Binder variants against orotidine 5'-phosphate decarboxylase

The target is orotidine 5'-phosphate decarboxylase from Methanococcoides burtonii.

Target sequence: MEKKNRLILALDVTDRENALRIANEVSDYVDSIKVGYPLVLGEGLSIVKELVEIAPVIADFKVADIPNTDRLICEHVFNAGAAGIITHGFTGRDSLDSCVKVANEFGTDVYVVTEMSHPGGVEFFRPVAEDIASMAVEAGASGVVAPATRPERVKDIRKIIGEELSIISPGVGAQGGSAADVIRAGADWVIVGRSIYNSDSPAEAAKKICDEMNC

Starting minibinder: MTWLYKAALEMRREYGGEKSANLFLKFLRDRGFEEEAKIFAKAAQEVAASGAKSDEEKSKLLAEKAKEYGGDRYAKYINLYRQFMREMRARRRR

Co-folded model of the target and the binder:
Amino acid sequence: MEKKNRLILALDVTDRENALRIANEVSDYVDSIKVGYPLVLGEGLSIVKELVEIAPVIADFKVADIPNTDRLICEHVFNAGAAGIITHGFTGRDSLDSCVKVANEFGTDVYVVTEMSHPGGVEFFRPVAEDIASMAVEAGASGVVAPATRPERVKDIRKIIGEELSIISPGVGAQGGSAADVIRAGADWVIVGRSIYNSDSPAEAAKKICDEMNC
Amino acid sequence: MTWLYKAALEMRREYGGEKSANLFLKFLRDRGFEEEAKIFAKAAQEVAASGAKSDEEKSKLLAEKAKEYGGDRYAKYINLYRQFMREMRARRRR
Repeated sequence: MEKKNRLILALDVTDRENALRIANEVSDYVDSIKVGYPLVLGEGLSIVKELVEIAPVIADFKVADIPNTDRLICEHVFNAGAAGIITHGFTGRDSLDSCVKVANEFGTDVYVVTEMSHPGGVEFFRPVAEDIASMAVEAGASGVVAPATRPERVKDIRKIIGEELSIISPGVGAQGGSAADVIRAGADWVIVGRSIYNSDSPAEAAKKICDEMNC
Repeated sequence: MTWLYKAALEMRREYGGEKSANLFLKFLRDRGFEEEAKIFAKAAQEVAASGAKSDEEKSKLLAEKAKEYGGDRYAKYINLYRQFMREMRARRRR
């Protein structure tokens, strides 16, 4: 993913018209648009085919299955035109290898969740997050997901993955994370949702966040 | 308007039509993406054979024909063009 604005929109709206309007309004201020099950379950995977005409799309499906199933999921997602996919890491190296192999065939990115950003994200991920980060490096993933709500965790994960892998960080705004703090801690991109897509002016909201990060 | 149209226009303005086409074809062929190279080559021939005059008209037509000829492979094509643009922009910043 090209690093220009350091901002990813989490577009967790549920209807096509609103999704396309917001994507068009913010396209100059975001490096990609992250979509997940809220939009795709409602509108089908075909919404990705429309959104990629506007901006790069990351499919946040938190892929977490066995190798052959992960391969099939990645093939569908990349055939729809997604530039990247978010996977979990706790299903192990062979599952992650399946995702990375498909991504290499399509020329797309894999981002591996180390630790999620919400309060419950510390309950099971914390003991294994560093091992997952190391595995992501060894597997040749494009980057990892680390929580903007805990910038110290971002800093710890950056030490493990070095400079070659990217960090994308959710939890800015509505979950209490600070874009500036998490960039200083070592994230390459921040992921912002509700503060942008619930705004009366999504373009102004996105621009303000970019300005706060000195974009 | 579309991402691919804007990207194609950027390349055409920076390098001219012929050189930008040759750069993307080389990018694809060096990496073994022969089917996507055929899609691009066909789209580029349509632009060359058209009456399109401006960089905007040529870039818009190129993007439209790449989508038309790409069919089921268009998703892969657009992601390869995004990779290509990332490399070209990185080279310019050097």

Every structure and binding outcome here is computed; none is measured.

1. The starting binder, our initial incumbent, receives Lys67Asn and Arg86His. Lys67, in helix 4, grazes target Glu53, and Arg86, in helix 5, grazes target Met1, Glu2 and Asp109. Predicted affinity is essentially unchanged, so the incumbent stays. Asn67 makes no lasting contact and His86 rests against target Glu2, suggesting that neither original charge is essential here.

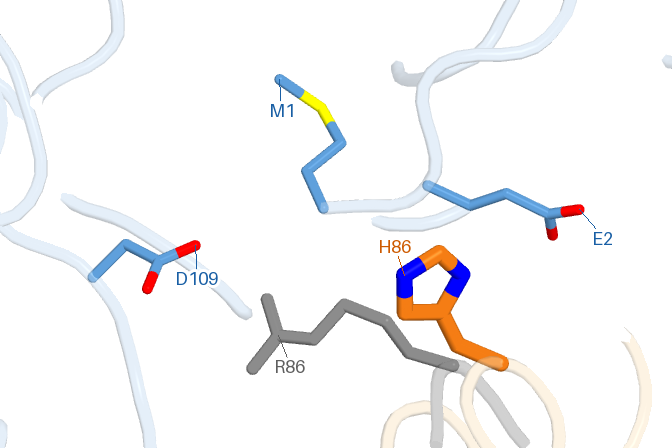
Arg86His beside target Met1, Glu2 and Asp109, with the old side chain gray, the new one orange and target residues blue. Throughout, dashed lines are the polar contacts of just the one model drawn; a bond that most other predictions lack is treated as absent in the text.

2. Trp3Met accompanies Arg86Leu. Trp3, in helix 1, shares a backbone-to-backbone hydrogen bond with target Glu53; Arg86 makes only glancing contacts. The design is about level with the incumbent and is set aside. Met3 keeps the bond, which needs no side-chain atoms, and meets target Pro56. Leu86 touches target Glu2.

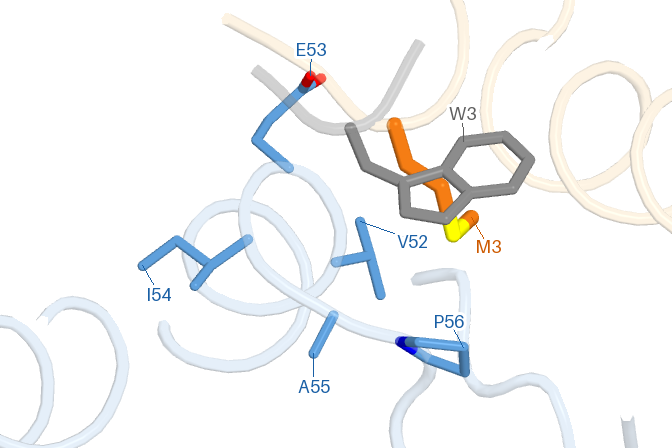
Trp3Met beside target residues Val52 through Pro56.

3. Leu9Arg changes a residue with no stable target contact, and Ala75Pro one that touches target Asn79. Neither gain nor loss is predicted, and the incumbent remains. Arg9 stays off the interface, while Pro75 also reaches target Ala80 and Gly81. More contact does not automatically mean higher predicted affinity.

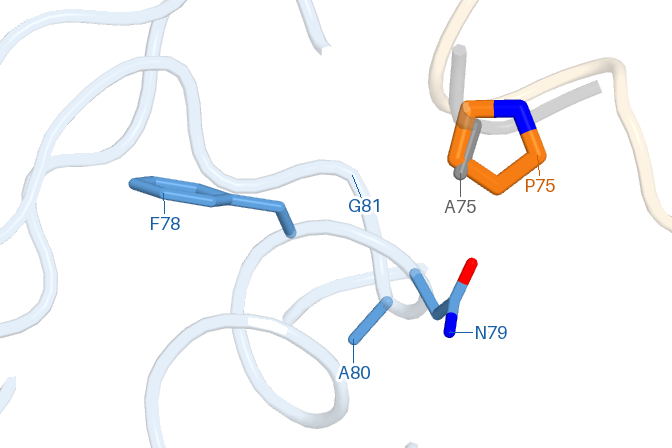
Ala75Pro beside target Phe78, Asn79, Ala80 and Gly81.

4. Next come Arg82Trp and Arg89Asn. Arg82 hydrogen-bonds to the backbone of target Val52 and touches target Pro56; Arg89 forms a salt bridge with target Glu2. The pair is computed to be neutral and is not kept. Trp82 spreads over target Met1, Glu2, Pro56 and Asp109, and Asn89 hydrogen-bonds to that same Glu2. Broader packing may offset the lost polar interactions.

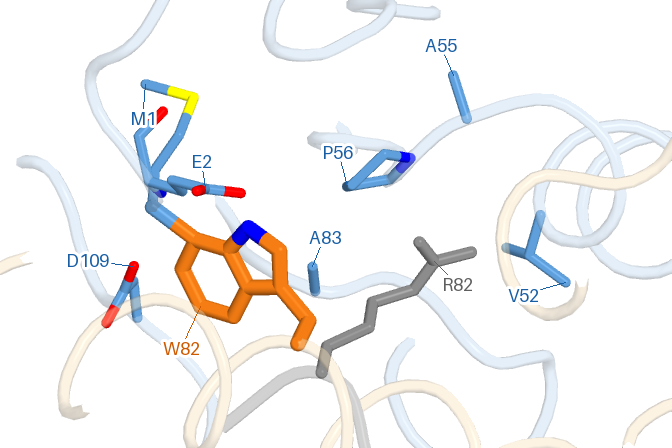
Arg82Trp among target Met1, Glu2, Val52, Pro56 and Asp109.

5. This design combines Tyr81Phe and Gln83Lys. Tyr81 has no regular target partner, and Gln83 only brushes target Gly107. Predicted affinity holds steady, leaving the incumbent in place. Phe81 and Lys83 engage the target as little as their predecessors, which may explain the tolerance.

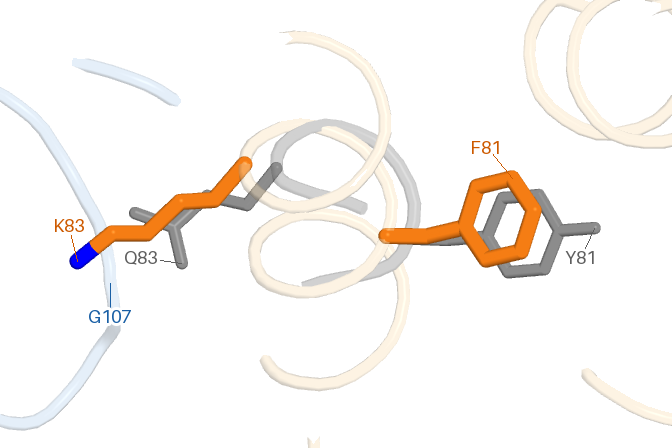
Gln83Lys and Tyr81Phe with target Gly107.

6. Arg82Ile replaces the arginine at target Val52 and Pro56, and Arg93Asn one that pairs with target Glu2. By the score this is roughly a tie, and neither is retained. Ile82 still touches target Pro56, Asn93 disengages, and binder Lys76 and Gln83 gain hydrogen bonds that may compensate.

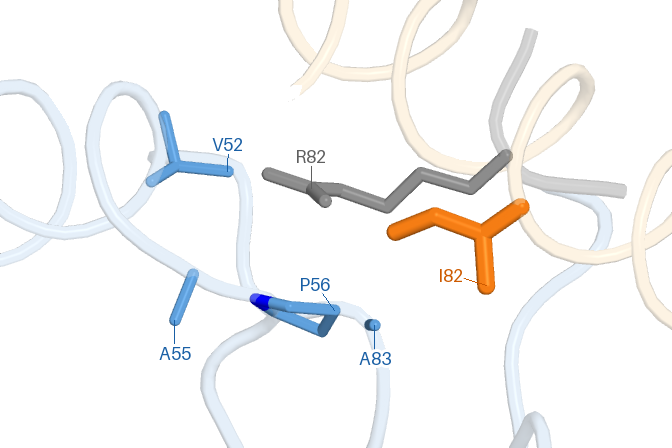
Arg82Ile near target Val52, Ala55, Pro56 and Ala83.

7. Ala41Leu alters a helix 3 residue outside the interface, while Lys67Ala shortens the lysine grazing target Glu53. Predicted affinity decreases, and the pair is dropped. The binder cannot be placed reliably, so contacts offer no explanation, and either mutation could be responsible.

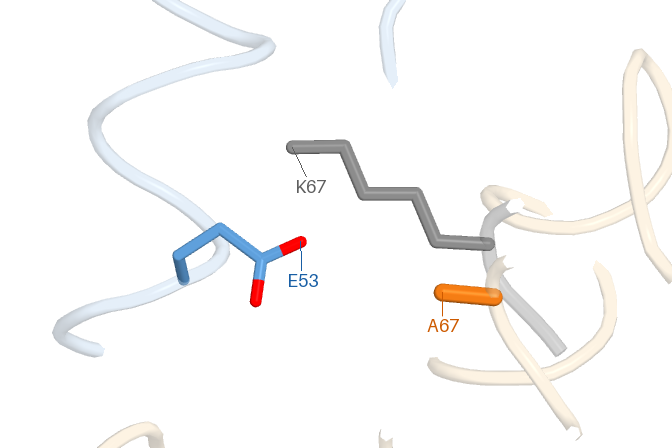
Lys67Ala near target Glu53.

8. Tyr74Lys and Asn79Tyr both fall in helix 5. Tyr74 lies against target Glu53 and hydrogen-bonds to it; binder Asn79 bonds to the backbone of target Gly81 and Ala82 and touches target Thr108. The result is a large predicted loss, and the incumbent stands. No trustworthy binding arrangement emerges. Tyrosine may be too bulky at 79, but Lys74 could equally be the cause.

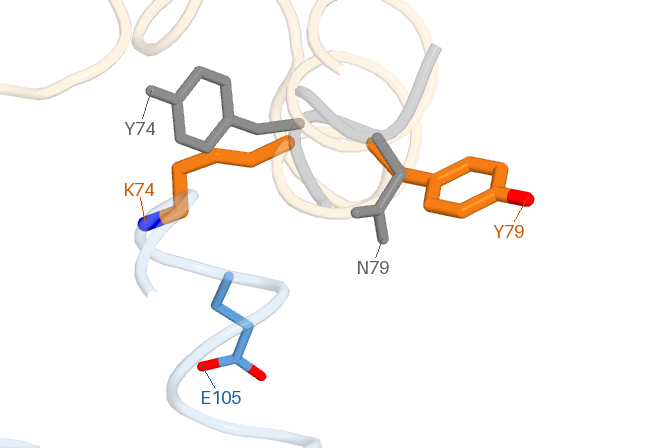
Asn79Tyr and Tyr74Lys with target Glu105, the old binder superimposed on the new pose.

9. Trp3Ile is paired with Lys76Ser. Trp3 makes the backbone bond to target Glu53, and Lys76 leans on target Phe106. Predicted affinity is far lower, so both are discarded. With the binder's placement uncertain, reasons are speculative: branched isoleucine may disturb the start of helix 1, or serine may be too short to reach target Phe106.

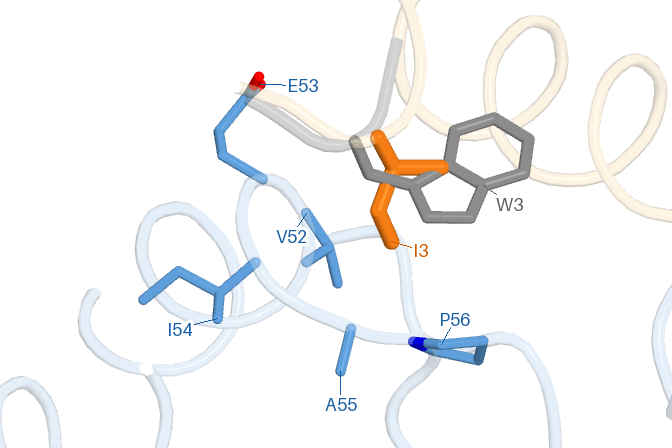
Trp3Ile beside target residues Val52 through Pro56.

10. Trp3Phe and Asn79Ala change the residues bonded to the target backbone at Glu53 and at Gly81 and Ala82, respectively. The design is inferior by the score and is not adopted. Its modelled position is too doubtful to interpret, although alanine cannot make asparagine's side-chain hydrogen bonds and offers little packing in exchange.

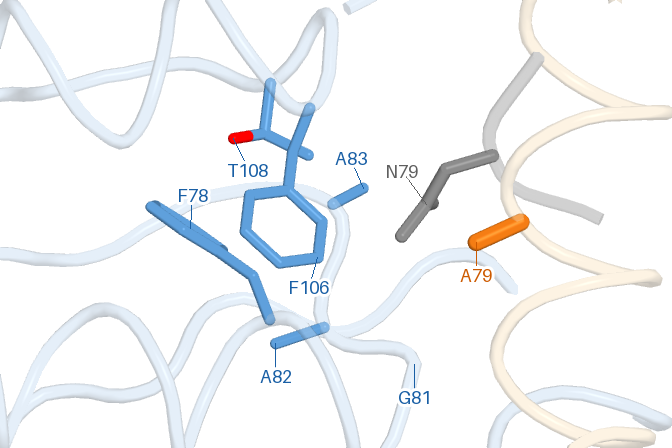
Asn79Ala near target Gly81, Ala82, Ala83 and Thr108.

11. Lys67Ala and Gln83Lys now appear together, at residues that lightly touch target Glu53 and Gly107, respectively. The combination is computed to be unfavorable and is dropped, with no dependable complex to inspect. Suspicion falls on Ala67, shared with design 7, because design 5 tolerates Lys83. Since Asn67 is also tolerated, lost charge alone is an unlikely explanation.

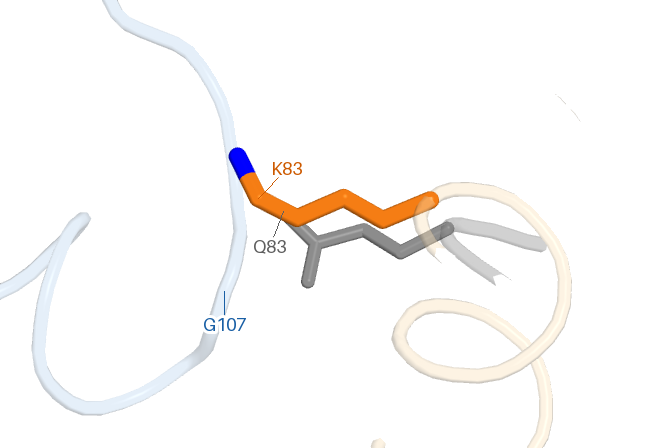
Gln83Lys near target Gly107.

12. Thr2Lys changes a loop residue skimming target Glu53, and Ser20Ala a helix 2 residue without a target partner. Predicted affinity hardly moves, and the incumbent stays. Lys2 hydrogen-bonds to target Ser27 and Glu53, while Ala20 remains uninvolved. Bonds near an exposed chain end may do little more than replace bonds to water.

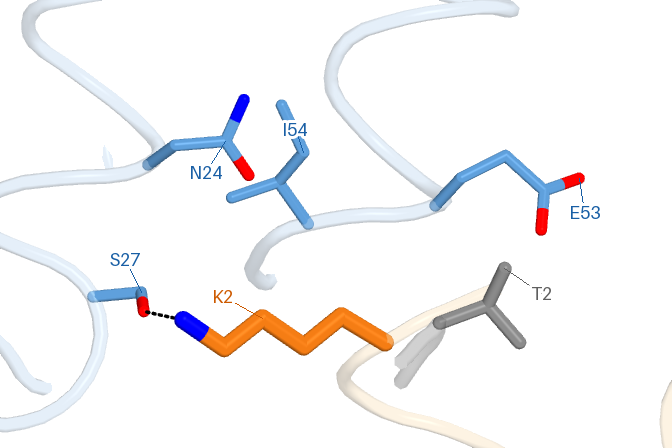
Thr2Lys beside target Asn24, Ser27, Glu53 and Ile54.

13. Ala75Leu enlarges the residue against target Asn79, and Arg89His replaces a salt-bridge partner of target Glu2. A predicted loss follows, so neither is kept. The complex is too uncertain to show why. Leucine might crowd a site that accepts alanine and proline; design 4 suggests the charge at 89 is dispensable.

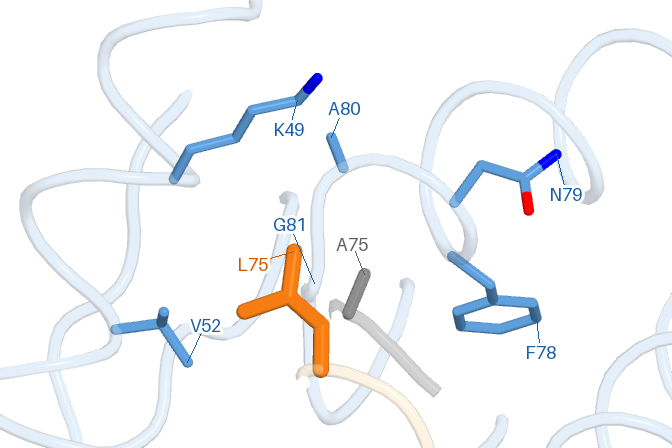
Ala75Leu near target Lys49, Val52 and Phe78 through Gly81.

14. Tyr74Leu and Asn79Leu replace the side chains that hydrogen-bond to target Glu53 and to target Gly81 and Ala82. Predicted affinity increases greatly, and this design becomes the incumbent. Leu74 sits against target Glu53, as binder Ile78 now does, and Leu79 against target Thr108. Medium-sized nonpolar side chains may fit here without the cost of stripping water from polar groups. That agrees with designs 8 and 10, though neither leucine is tested alone.

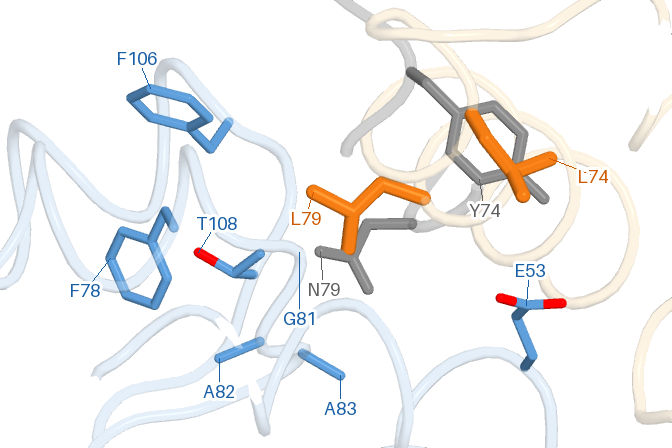
Asn79Leu and Tyr74Leu with target Glu53, Gly81, Ala82 and Thr108.

15. Tyr5Ala and Gln45Ala, in helices 1 and 3, are added to the two leucines. Neither old residue has a persistent target contact. Predicted affinity is higher, and both are carried forward. The alanines also stay off the interface, while binder Arg82 trades packing against target Pro56 for a salt bridge with target Asp109. The effect is probably indirect, perhaps through alanine's preference for helices.

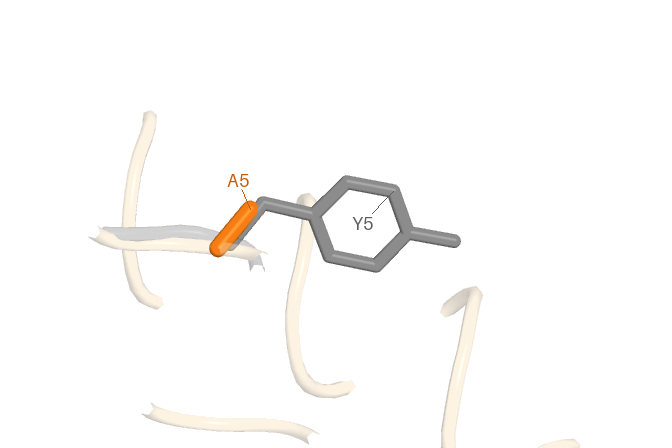
Tyr5Ala, with no target residue near enough to draw.

16. Glu68Lys and Met85Val alter residues in helices 4 and 5 that lack regular target contacts. The pair is computed to be favorable and joins the incumbent. Lys68 finds no partner, Val85 just reaches target Glu2, and binder Gln83 gains a hydrogen bond to the backbone of target Phe106. Helix 5 may settle differently, but the contacts do not single out either mutation.

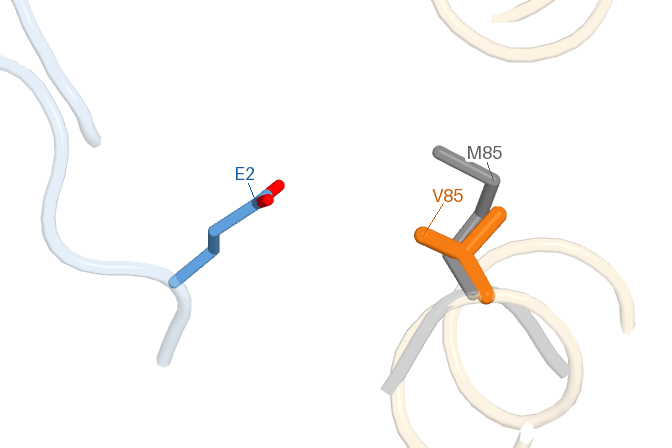
Met85Val near target Glu2.

17. Trp3Glu comes with Gln83Ser. In the incumbent, Trp3 bonds to target Glu53 and covers target Ala55 and Pro56; Gln83 bonds to target Phe106 and touches target Gly107. Predicted affinity decreases, and the incumbent is retained. The binder shifts: Ser83 bonds to the backbone of target Phe106 and Gly107, but Glu3 disengages and binder Lys6 loses target Ser27 and Asp28. Glutamate plausibly suits this nonpolar patch beside an acidic residue poorly, although Ser83 may contribute.

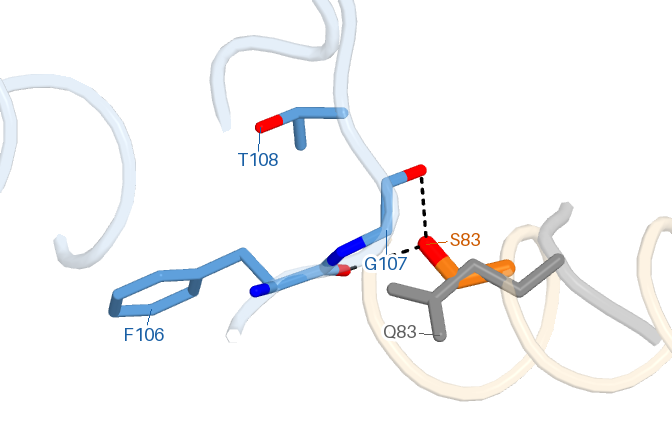
Gln83Ser beside target Phe106, Gly107 and Thr108.

Design 16 is the best overall, with far higher predicted affinity than the start. It carries Tyr5Ala, Gln45Ala, Glu68Lys, Tyr74Leu, Asn79Leu and Met85Val, and its interface is modelled with confidence.

Final sequence: MTWLAKAALEMRREYGGEKSANLFLKFLRDRGFEEEAKIFAKAAAEVAASGAKSDEEKSKLLAEKAKKYGGDRLAKYILLYRQFVREMRARRRR

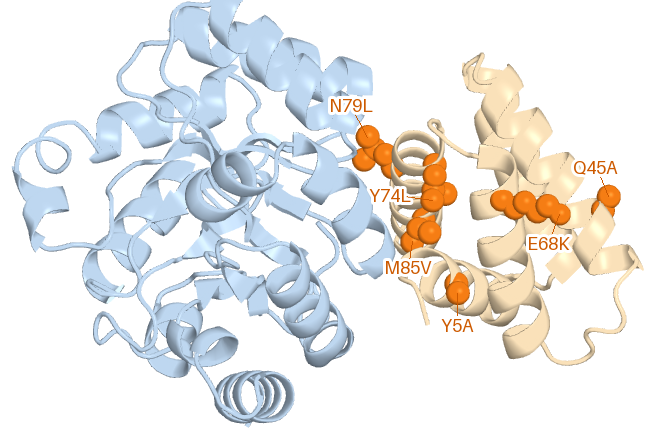
The final complex, with the target pale blue, the binder pale orange and side chains that differ from the start as orange spheres.

The predictions favor a nonpolar center on binder helix 5: Leu74 and Ile78 against target Glu53, Ile78 also against target Val52, and Leu79 against target Ala83 and Thr108. Farther along, they favor polar and positive side chains, with Gln83 bonding to the backbone of target Phe106, Arg82 and Arg86 pairing with target Asp109, and Arg89 with target Glu2. These arginines appear replaceable in the starting binder. On helix 1, Trp3 covers target Ala55 and Pro56, Lys6 pairs with target Asp28, and Glu10 pairs with target Lys4, despite lying near the like charge of target Glu2.

The predictions disfavor designs with tyrosine or alanine at binder position 79, lysine at 74, leucine at 75, serine at 76, alanine at 67, or isoleucine, phenylalanine or glutamate at 3, where methionine is tolerated. Each warning rests on paired mutations and is therefore tentative. Overall, well-fitted nonpolar packing is favored over simply adding hydrogen bonds.